The target was a HEAT repeat domain-containing protein from Streptosporangiaceae, possibly just one domain of it: MEVVKDYPDTRFGVALNKTVPIEVLRELARDKDSRVRSMVAPKNKATADILASLADDEDEGIHQQVAGHTNTPTEVVVPLLEDSWEEVRQMARWNLARRGHSIE

The starting binder was this nanobody: QVQLQESGGGLVQAGGSLRLSCAASGSTGPNEREGWYRQAPGKQRELVAAITRRGIIIYANSVKGRFTISRDNAANTVYLQMNSLKPEDTAVYYCNVAERRPGGQAELYWGQGTQVTVSS

A model of the two together, with the target as the first chain:
């Protein structure tokens, strides 16, 4: 029985836990509630695949966290240069520049 | 789905030039960006050059001024002109395309790679 999916506040509490297994973070990254997903994006241990899936999220705040994350693959950051929010575009530029890339 | 065919690699002396091509087939939507990546033995894959859907161009600092990315949207082909080649440019070069599918997800497609070897 998967009680967590029916109670968003319970899933939010799990996402705050520093020791959450990566497999659970992957499930929470697909949660229907954007507040839960937004707690996954800034986790230091968020993996490249988790960040790639969050780069397509409907929530723009999640895009900003993905654009600046150390683990986000460069090929995932590049499209965020054209994100609808200026803050996301600026973060993508910053992250690419620190990785040794020039934008023309 | 999308299939990518790289060509243009080979062996060249330092200071020489090569032009890589990547032809895409099977595309069903607009590309979010196209790019060239490379991987040398024992190193991680790194971005060489990319061009976004709206035409923003990105280069690795190590190739800026020597390499030029371009695309021909009518031919579904992206190019990498590589001039003033150095032994450090020796790697397998991969074409990468991100295509936006209906429903919002971008899918990444990679070619099989083309070897570029620059002798001193």
């Amino acid at each position: 029985m998967e009680v967590v999916k029916d109670y968003p506040d319970t899933r939010f509490g799990v996402a705050l836990n520093k020791t959450v297994p990566i497999e659970v973070l992957r499930e929470l990254a697909r949660d229907k509630d954007s507040r839960v997903r937004s707690m996954v994006a800034p986790k230091n241990k968020a993996t490249a695949d988790i960040l790639a899936s969050l780069a397509d999220d409907e929530d723009e705040g999640i895009h900003q966290q993905v654009a600046g994350h150390t683990n986000t693959p460069t090929e995932v950051v590049v499209p965020l240069l054209e994100d609808s929010w200026e803050e996301v575009r600026q973060m993508a530029r910053w992250n690419l520049a620190r990785r040794g890339h020039s934008i023309e | 789905q999308v299939q990518l065919q790289e060509s243009g690699g080979g062996l060249v002396q330092a200071g020489g030039s090569l032009r890589l091509s990547c032809a895409a087939s099977g595309s069903t939507g607009p590309n979010e960006r196209e790019g060239w990546y490379r991987q040398a033995p024992g190193k991680q894959r790194e971005l060489v050059a990319a061009i976004t859907r709206r035409g923003i161009i990105i280069y690795a600092n190590s190739v800026k001024g020597r390499f030029t990315i371009s695309r021909d949207n009518a031919a579904n082909t992206v190019y990498l002109q590589m001039n003033s080649l150095k032994p450090e440019d020796t790697a397998v070069y991969y074409c990468n395309v991100a295509e936006r599918r209906p429903g919002g997800q971008a899918e990444l497609y990679w070619g099989q790679g083309t070897q570029v070897t620059v002798s001193s």

The site combined a helical surface of the target, including D56, E75, V78, P79, L81 and E82, with a strand running from H101 to E104. The nanobody's CDR2 paired with that strand and reached E82, its framework lay against E75, and CDR3 met D56. Numbering is sequential along each chain, not by an antibody scheme. All structures and effects on binding were computed, not measured.

## Candidate 1

The replacements were I to L at position 56, R to Y at 100 and A to L at 106. I56 had rested on target L81, while R100 formed a salt bridge and A106 a backbone hydrogen bond with target D56. With these included, the binder was predicted to track the start closely, and the start was kept. The L81 contact and salt bridge disappeared, perhaps offset by L106 packing against target D56 and P79.

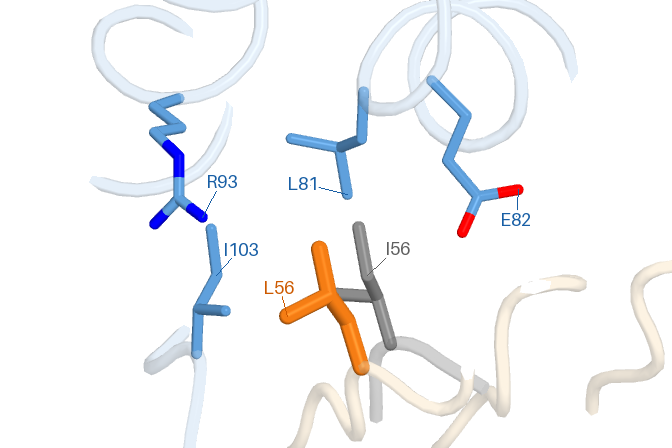
I to L at position 56 near target L81 and R93, with the old side chain gray, the new one orange and target residues blue. Throughout, dashed lines are the polar contacts of just the one model drawn; the text goes by what most predictions agree on, which may be fewer bonds.

## Candidate 2

Next came P to G at position 30, A to S at 106 and L to N at 108. P30 had no steady partner, A106 bonded to target D56, and L108 grazed target E75. The predicted verdict was stabilizing, and all three were carried forward. S106 added a second hydrogen bond to D56, plausibly helpful since a hydroxyl suits a carboxylate, though its contribution was not isolated.

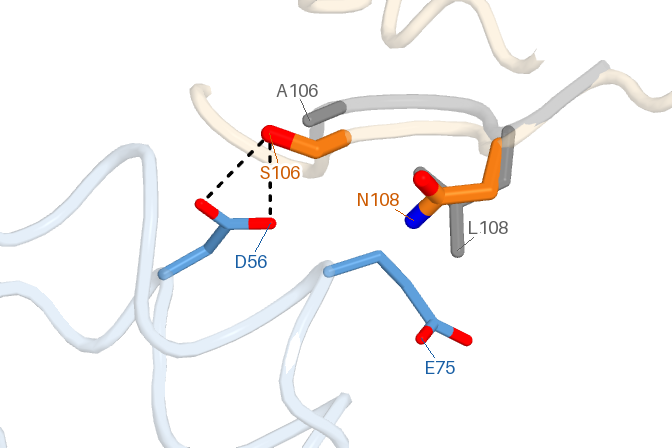
A to S at position 106 and L to N at 108, with target D56 and E75.

## Candidate 3

This candidate changed I to M at positions 57 and 58. I57 had paired with the backbone of target E104, and I58 packed against target L81, H101 and I103. The modelled interface was much less stable than that of the best design so far. M57 kept the pairing, but M58 traded L81 for V78 and L96, and framework contacts with target E75 and H101 were lost. The longer side chain may have shifted the binder.

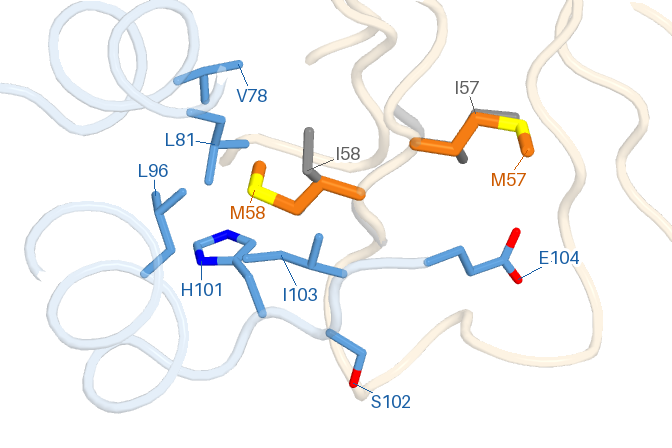
I to M at positions 57 and 58, with target V78, L81, L96 and H101 to E104.

## Candidate 4

In CDR2, A to W at position 50 accompanied R to H at 53. A50 had brushed target V78, and R53's backbone bonded to target E82. Predicted engagement was far worse, and the model could not place the binder reliably. Tryptophan may have been too large for the space beside V78.

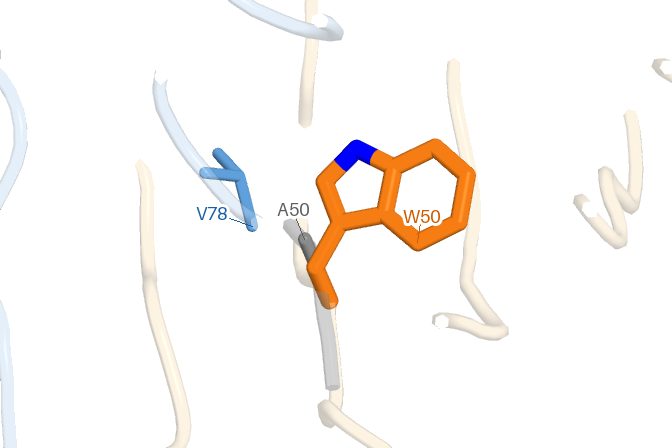
A to W at position 50, with target V78.

## Candidate 5

CDR1 received E to L at position 32 and R to E at 33. E32 had no lasting contact, and R33 by now only skimmed target P79. This binder was predicted to outbind the best design so far, and both replacements stayed. L32 remained free, but E33 packed on P79, while binder Y37 gained target T74 and binder T52 gained target L81. Closer seating seemed likelier than a charge effect, given the acidic site.

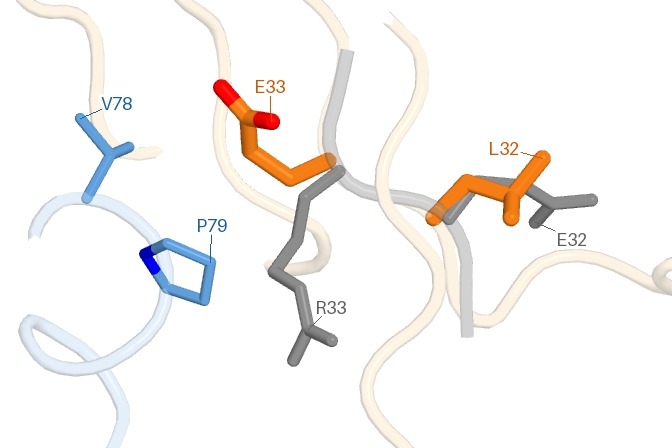
R to E at position 33 and E to L at 32, with target V78 and P79.

## Candidate 6

The replacements were E to I at position 99, which had no regular partner, and Q to R at 105, which grazed target D56. They were computed to be neutral and were not kept. Neither new residue gained a firm contact, so the added positive charge apparently found little use.

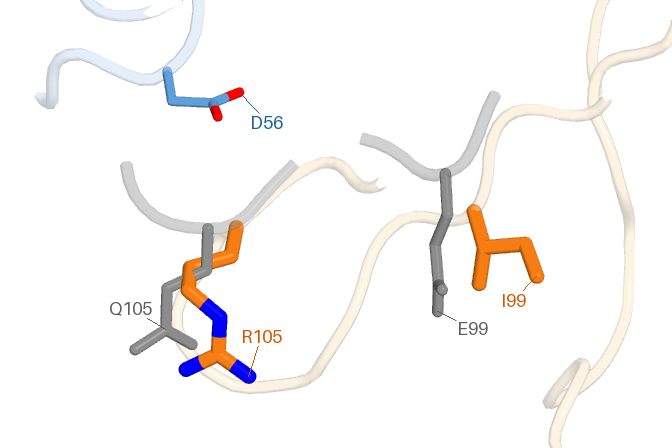
Q to R at position 105 and E to I at 99, with target D56.

## Candidate 7

Here N to I at position 31, which had no steady contact, joined I to V at 58, which lay against target L81, H101 and I103. The modelled interface was more stable, and both were carried forward. I31 stayed free, and V58 retained H101 and I103. Binder L32 now packed on target P79, and binder N108 on target E75. The shorter valine may have let the surfaces settle together, though I31 could have contributed.

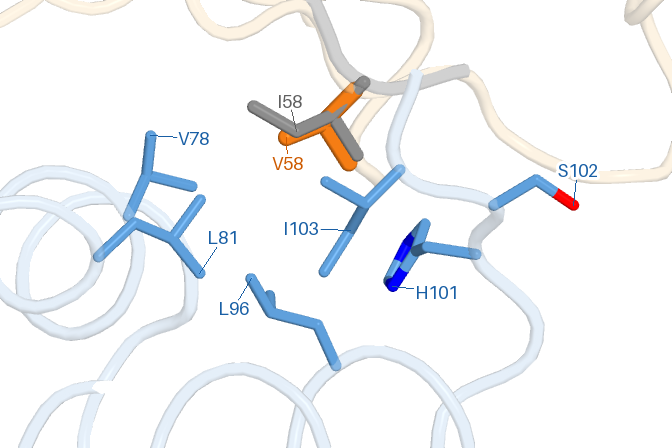
I to V at position 58, with target L81, H101 and I103.

## Candidate 8

This candidate combined V to L at position 58 with S to K at 106. V58 had touched target H101 and I103, and S106 hydrogen-bonded to target D56. The target was predicted to be engaged less well than by the best design so far. Like methionine, L58 reached toward V78 and L96, and it left H101; K106 lost the side-chain hydrogen bond. Either change could have been responsible.

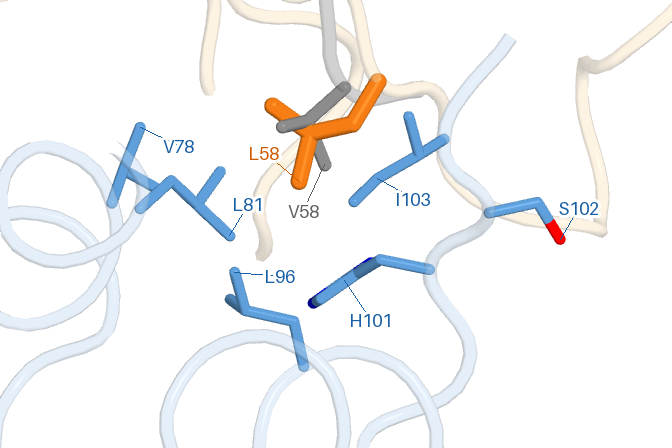
V to L at position 58, with target V78, L96, H101 and I103.

## Candidate 9

The replacements were T to R at position 52, R to H at 54 and N to R at 96. T52 hydrogen-bonded to target E82, R54 held it by a salt bridge and a backbone bond, and N96 brushed target E75. The binder was predicted to underperform badly. R52 made its own salt bridge to E82 and R96 packed on E75, but H54 almost let go and CDR1 lost target P79. The bulky arginines may have pushed that loop away.

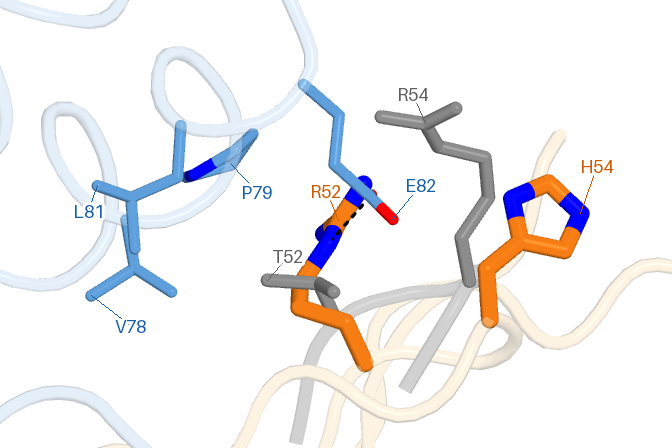
T to R at position 52 and R to H at 54, with target V78, P79 and E82.

## Candidate 10

Next were V to N at position 58 and Y to A at 59. V58 sat against target H101 and I103, while Y59 paired with the backbone of target S102 and leaned on E104. The predicted verdict was strongly destabilizing, with no dependable binding arrangement. A polar residue facing I103 probably fitted poorly, and both newcomers favor strands less than the residues they replaced.

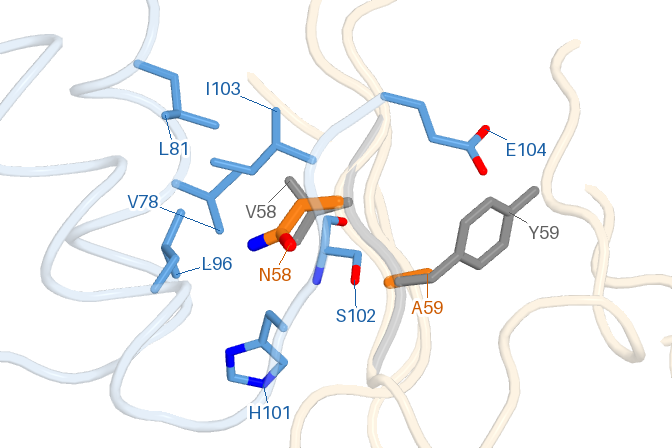
V to N at position 58 and Y to A at 59, laid onto the earlier pose beside target H101 to E104.

## Candidate 11

This candidate carried L to D at position 32, T to V at 52 and R to N at 54. L32 had packed on target P79, and the other two held target E82. The modelled interface was less stable. D32 scarcely reached P79, V52 lacked threonine's hydrogen bond, and N54 offered a hydrogen bond but no salt bridge. Bonds to target D56 also went, so the cost was probably shared.

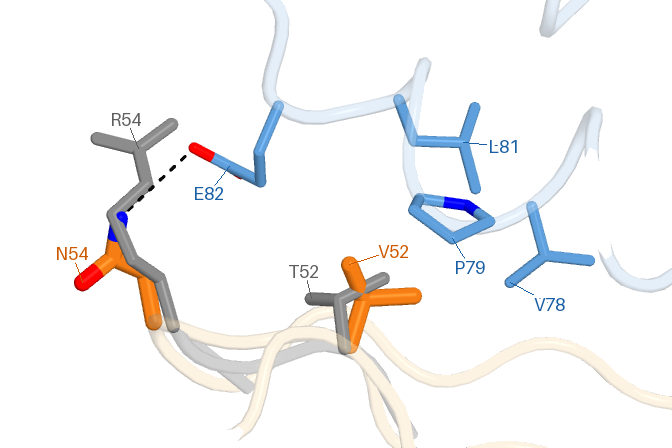
T to V at position 52 and R to N at 54, with target P79 and E82.

## Candidate 12

T to Y at position 52 came with Y to R at 59. T52 had bonded to target E82, and Y59 lay along target S102 and E104. Predicted engagement was far worse, although R59 kept the pairing and added a salt bridge to E104. Y52 made no hydrogen bond, and binder R54 lost its backbone bond to E82, suggesting that the ring crowded this corner.

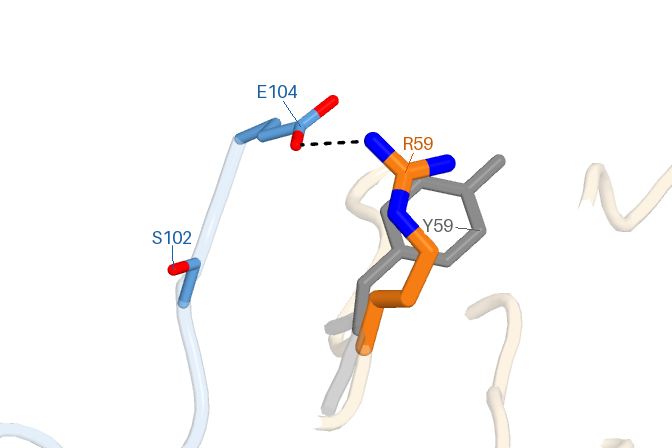
Y to R at position 59, with target S102 and E104.

## Candidate 13

The replacements were V to S at position 58, N to S at 96 and Q to N at 105. V58 packed on target H101 and I103; N96 and Q105 grazed target E75 and D56, respectively. The binder was predicted to fall far short of the best design so far. It docked differently, with S58 against target A48 and D49, perhaps because the original arrangement needed a hydrophobic residue there.

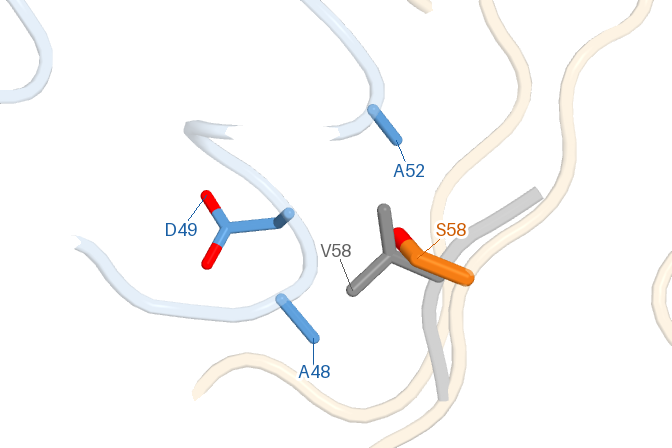
V to S at position 58, with the old binder laid onto the new pose near target A48, D49 and A52.

## Candidate 14

Here R to L at position 54 joined Y to E at 59, altering residues that met target E82 and target S102 and E104, respectively. The computed effect was strongly destabilizing. L54 moved to target D56, and E59 had no steady partner. Losing a positive charge and adding a negative one probably suited this acidic surface poorly.

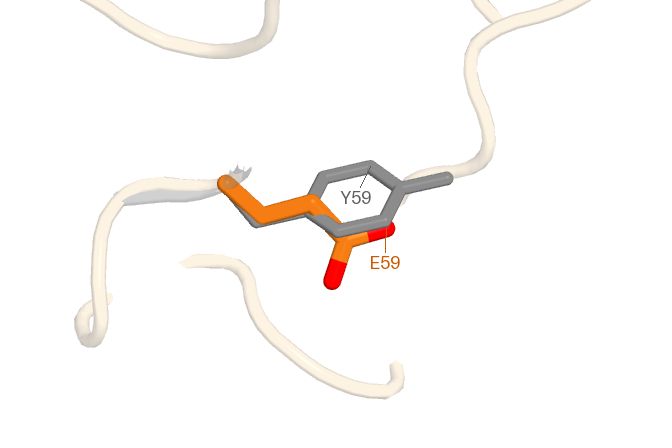
Y to E at position 59, with the old binder laid onto the new pose and no target residue close enough to draw.

## Candidate 15

This candidate tried R to K at position 54, which held target E82, and I to L at 57, which paired with target E104. The modelled interface was about as stable as before, and neither was adopted. Both backbone bonds survived, and K54 still packed on E82, suggesting that the salt bridge it lost was dispensable.

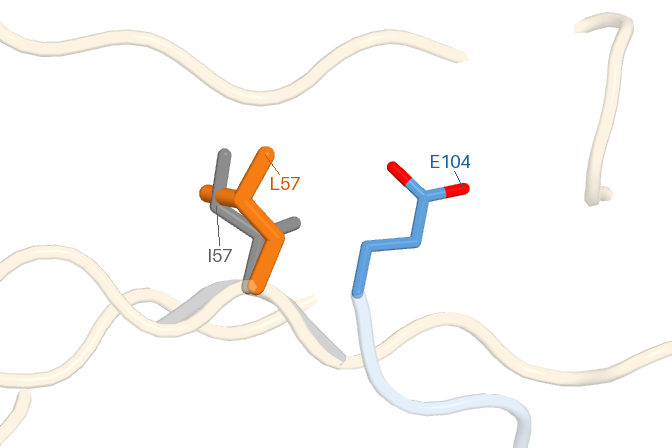
I to L at position 57, with target E104.

## Candidate 16

CDR3 received A to Y at position 98 and Q to R at 105, where the old residues brushed target P79 and D56, respectively. The target was predicted to be engaged about equally well, so the best design so far stood. Y98 packed on V76 and P79, while R105 stayed peripheral. Why the extra packing brought no gain was unclear.

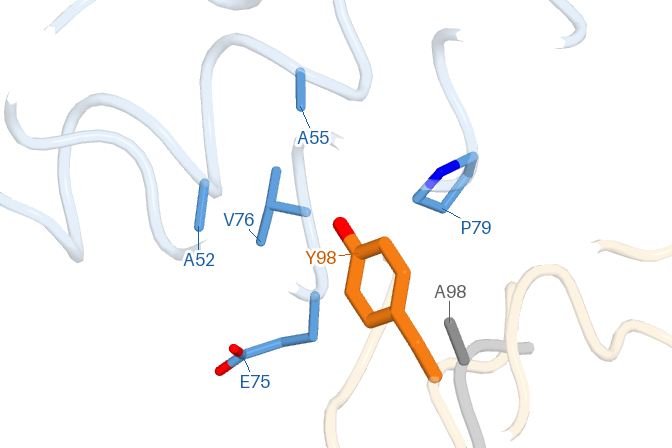
A to Y at position 98, with target E75, V76 and P79.

## Candidate 17

The replacements were L to E at position 32, which rested on target P79, and T to N at 52, which bonded to target E82. The binder was predicted to underperform severely, and no trustworthy placement emerged. Earlier designs had docked with E32, which made asparagine's different shape the likelier cause.

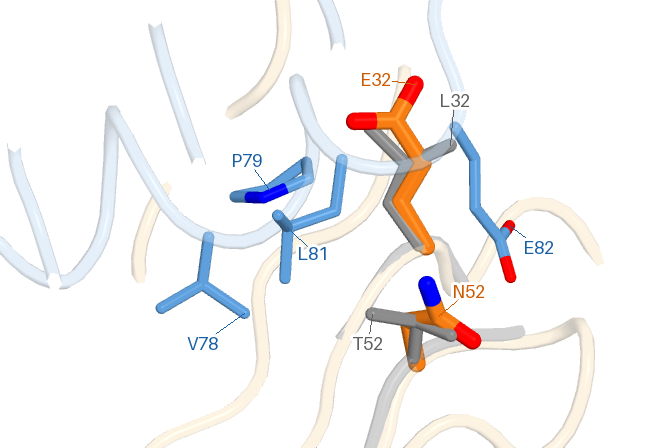
T to N at position 52 and L to E at 32, laid onto the earlier pose near target P79 and E82.

## Candidate 18

I to F at position 57 accompanied Y to T at 59, residues paired with target E104 and S102, respectively. The predicted verdict was neutral, and neither was kept. Both backbone bonds persisted; T59 no longer packed on E104, but binder K64 formed a salt bridge to it. Phenylalanine and threonine both suit strands, which may explain the tolerance.

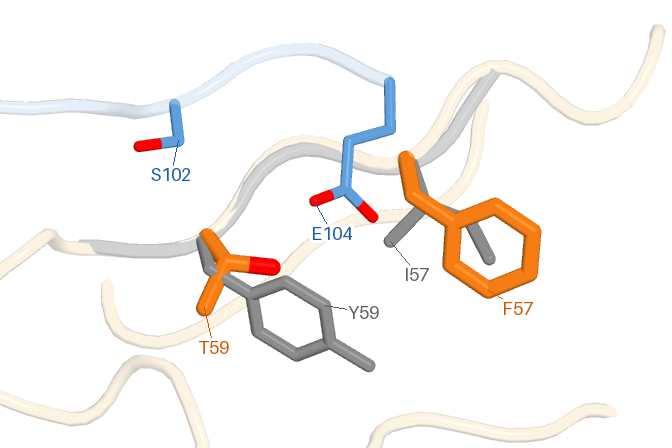
Y to T at position 59 and I to F at 57, with target S102 and E104.

## Candidate 19

This candidate made E to Q at position 33, which lay on target V78 and P79, and G to N at 104, which skimmed target D56. The modelled interface was about as stable as before, and the pair was not adopted. Both positions kept their contacts, suggesting that packing mattered more than charge at 33.

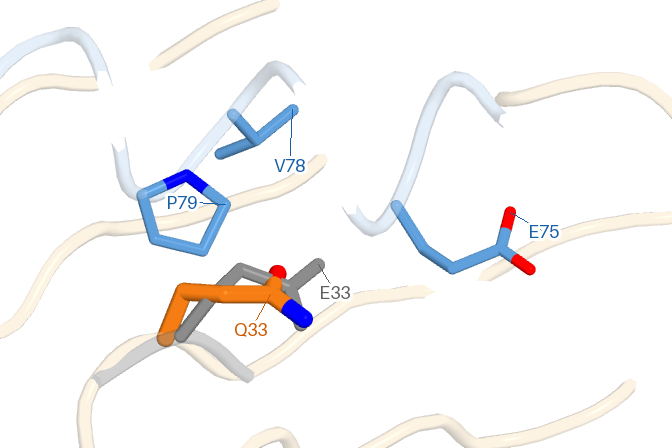
E to Q at position 33, with target E75, V78 and P79.

## What the target wanted

The best design overall was candidate 7, which carried G30, I31, L32, E33, V58, S106 and N108. It was predicted to bind far better than the start, with a confidently modelled interface: QVQLQESGGGLVQAGGSLRLSCAASGSTGGILEEGWYRQAPGKQRELVAAITRRGIIVYANSVKGRFTISRDNAANTVYLQMNSLKPEDTAVYYCNVAERRPGGQSENYWGQGTQVTVSS

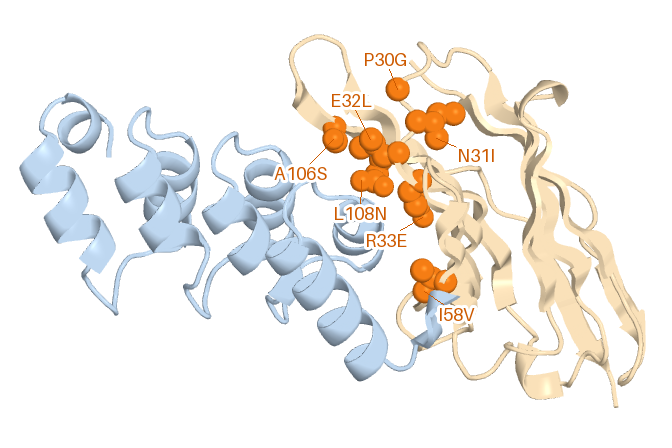
The final complex, with the target pale blue, the binder pale orange and side chains differing from the start as orange spheres.

The predictions favored an intact pairing between binder positions 57 to 61 and target G100 to E104. Position 58 did best with a compact, beta-branched hydrophobic residue against target H101 and I103. Position 57 accepted several hydrophobic side chains, and 59 accepted tyrosine or threonine. At target E82, the favored partners were a small hydroxyl-bearing threonine at 52 and a long, basic residue at 54.

Around this core, the favored design packed L32 and E33 against target P79, set Y37, N108 and W110 against target E75, and offered S106 and R100 to target D56, although the R100 salt bridge appeared expendable.

The predictions argued against longer or polar residues at 58, bulk at 50 or 52, and alanine or charged residues at 59. Because replacements always came in groups, these preferences remained inferences, but an added salt bridge never rescued a candidate whose existing fit had been disturbed.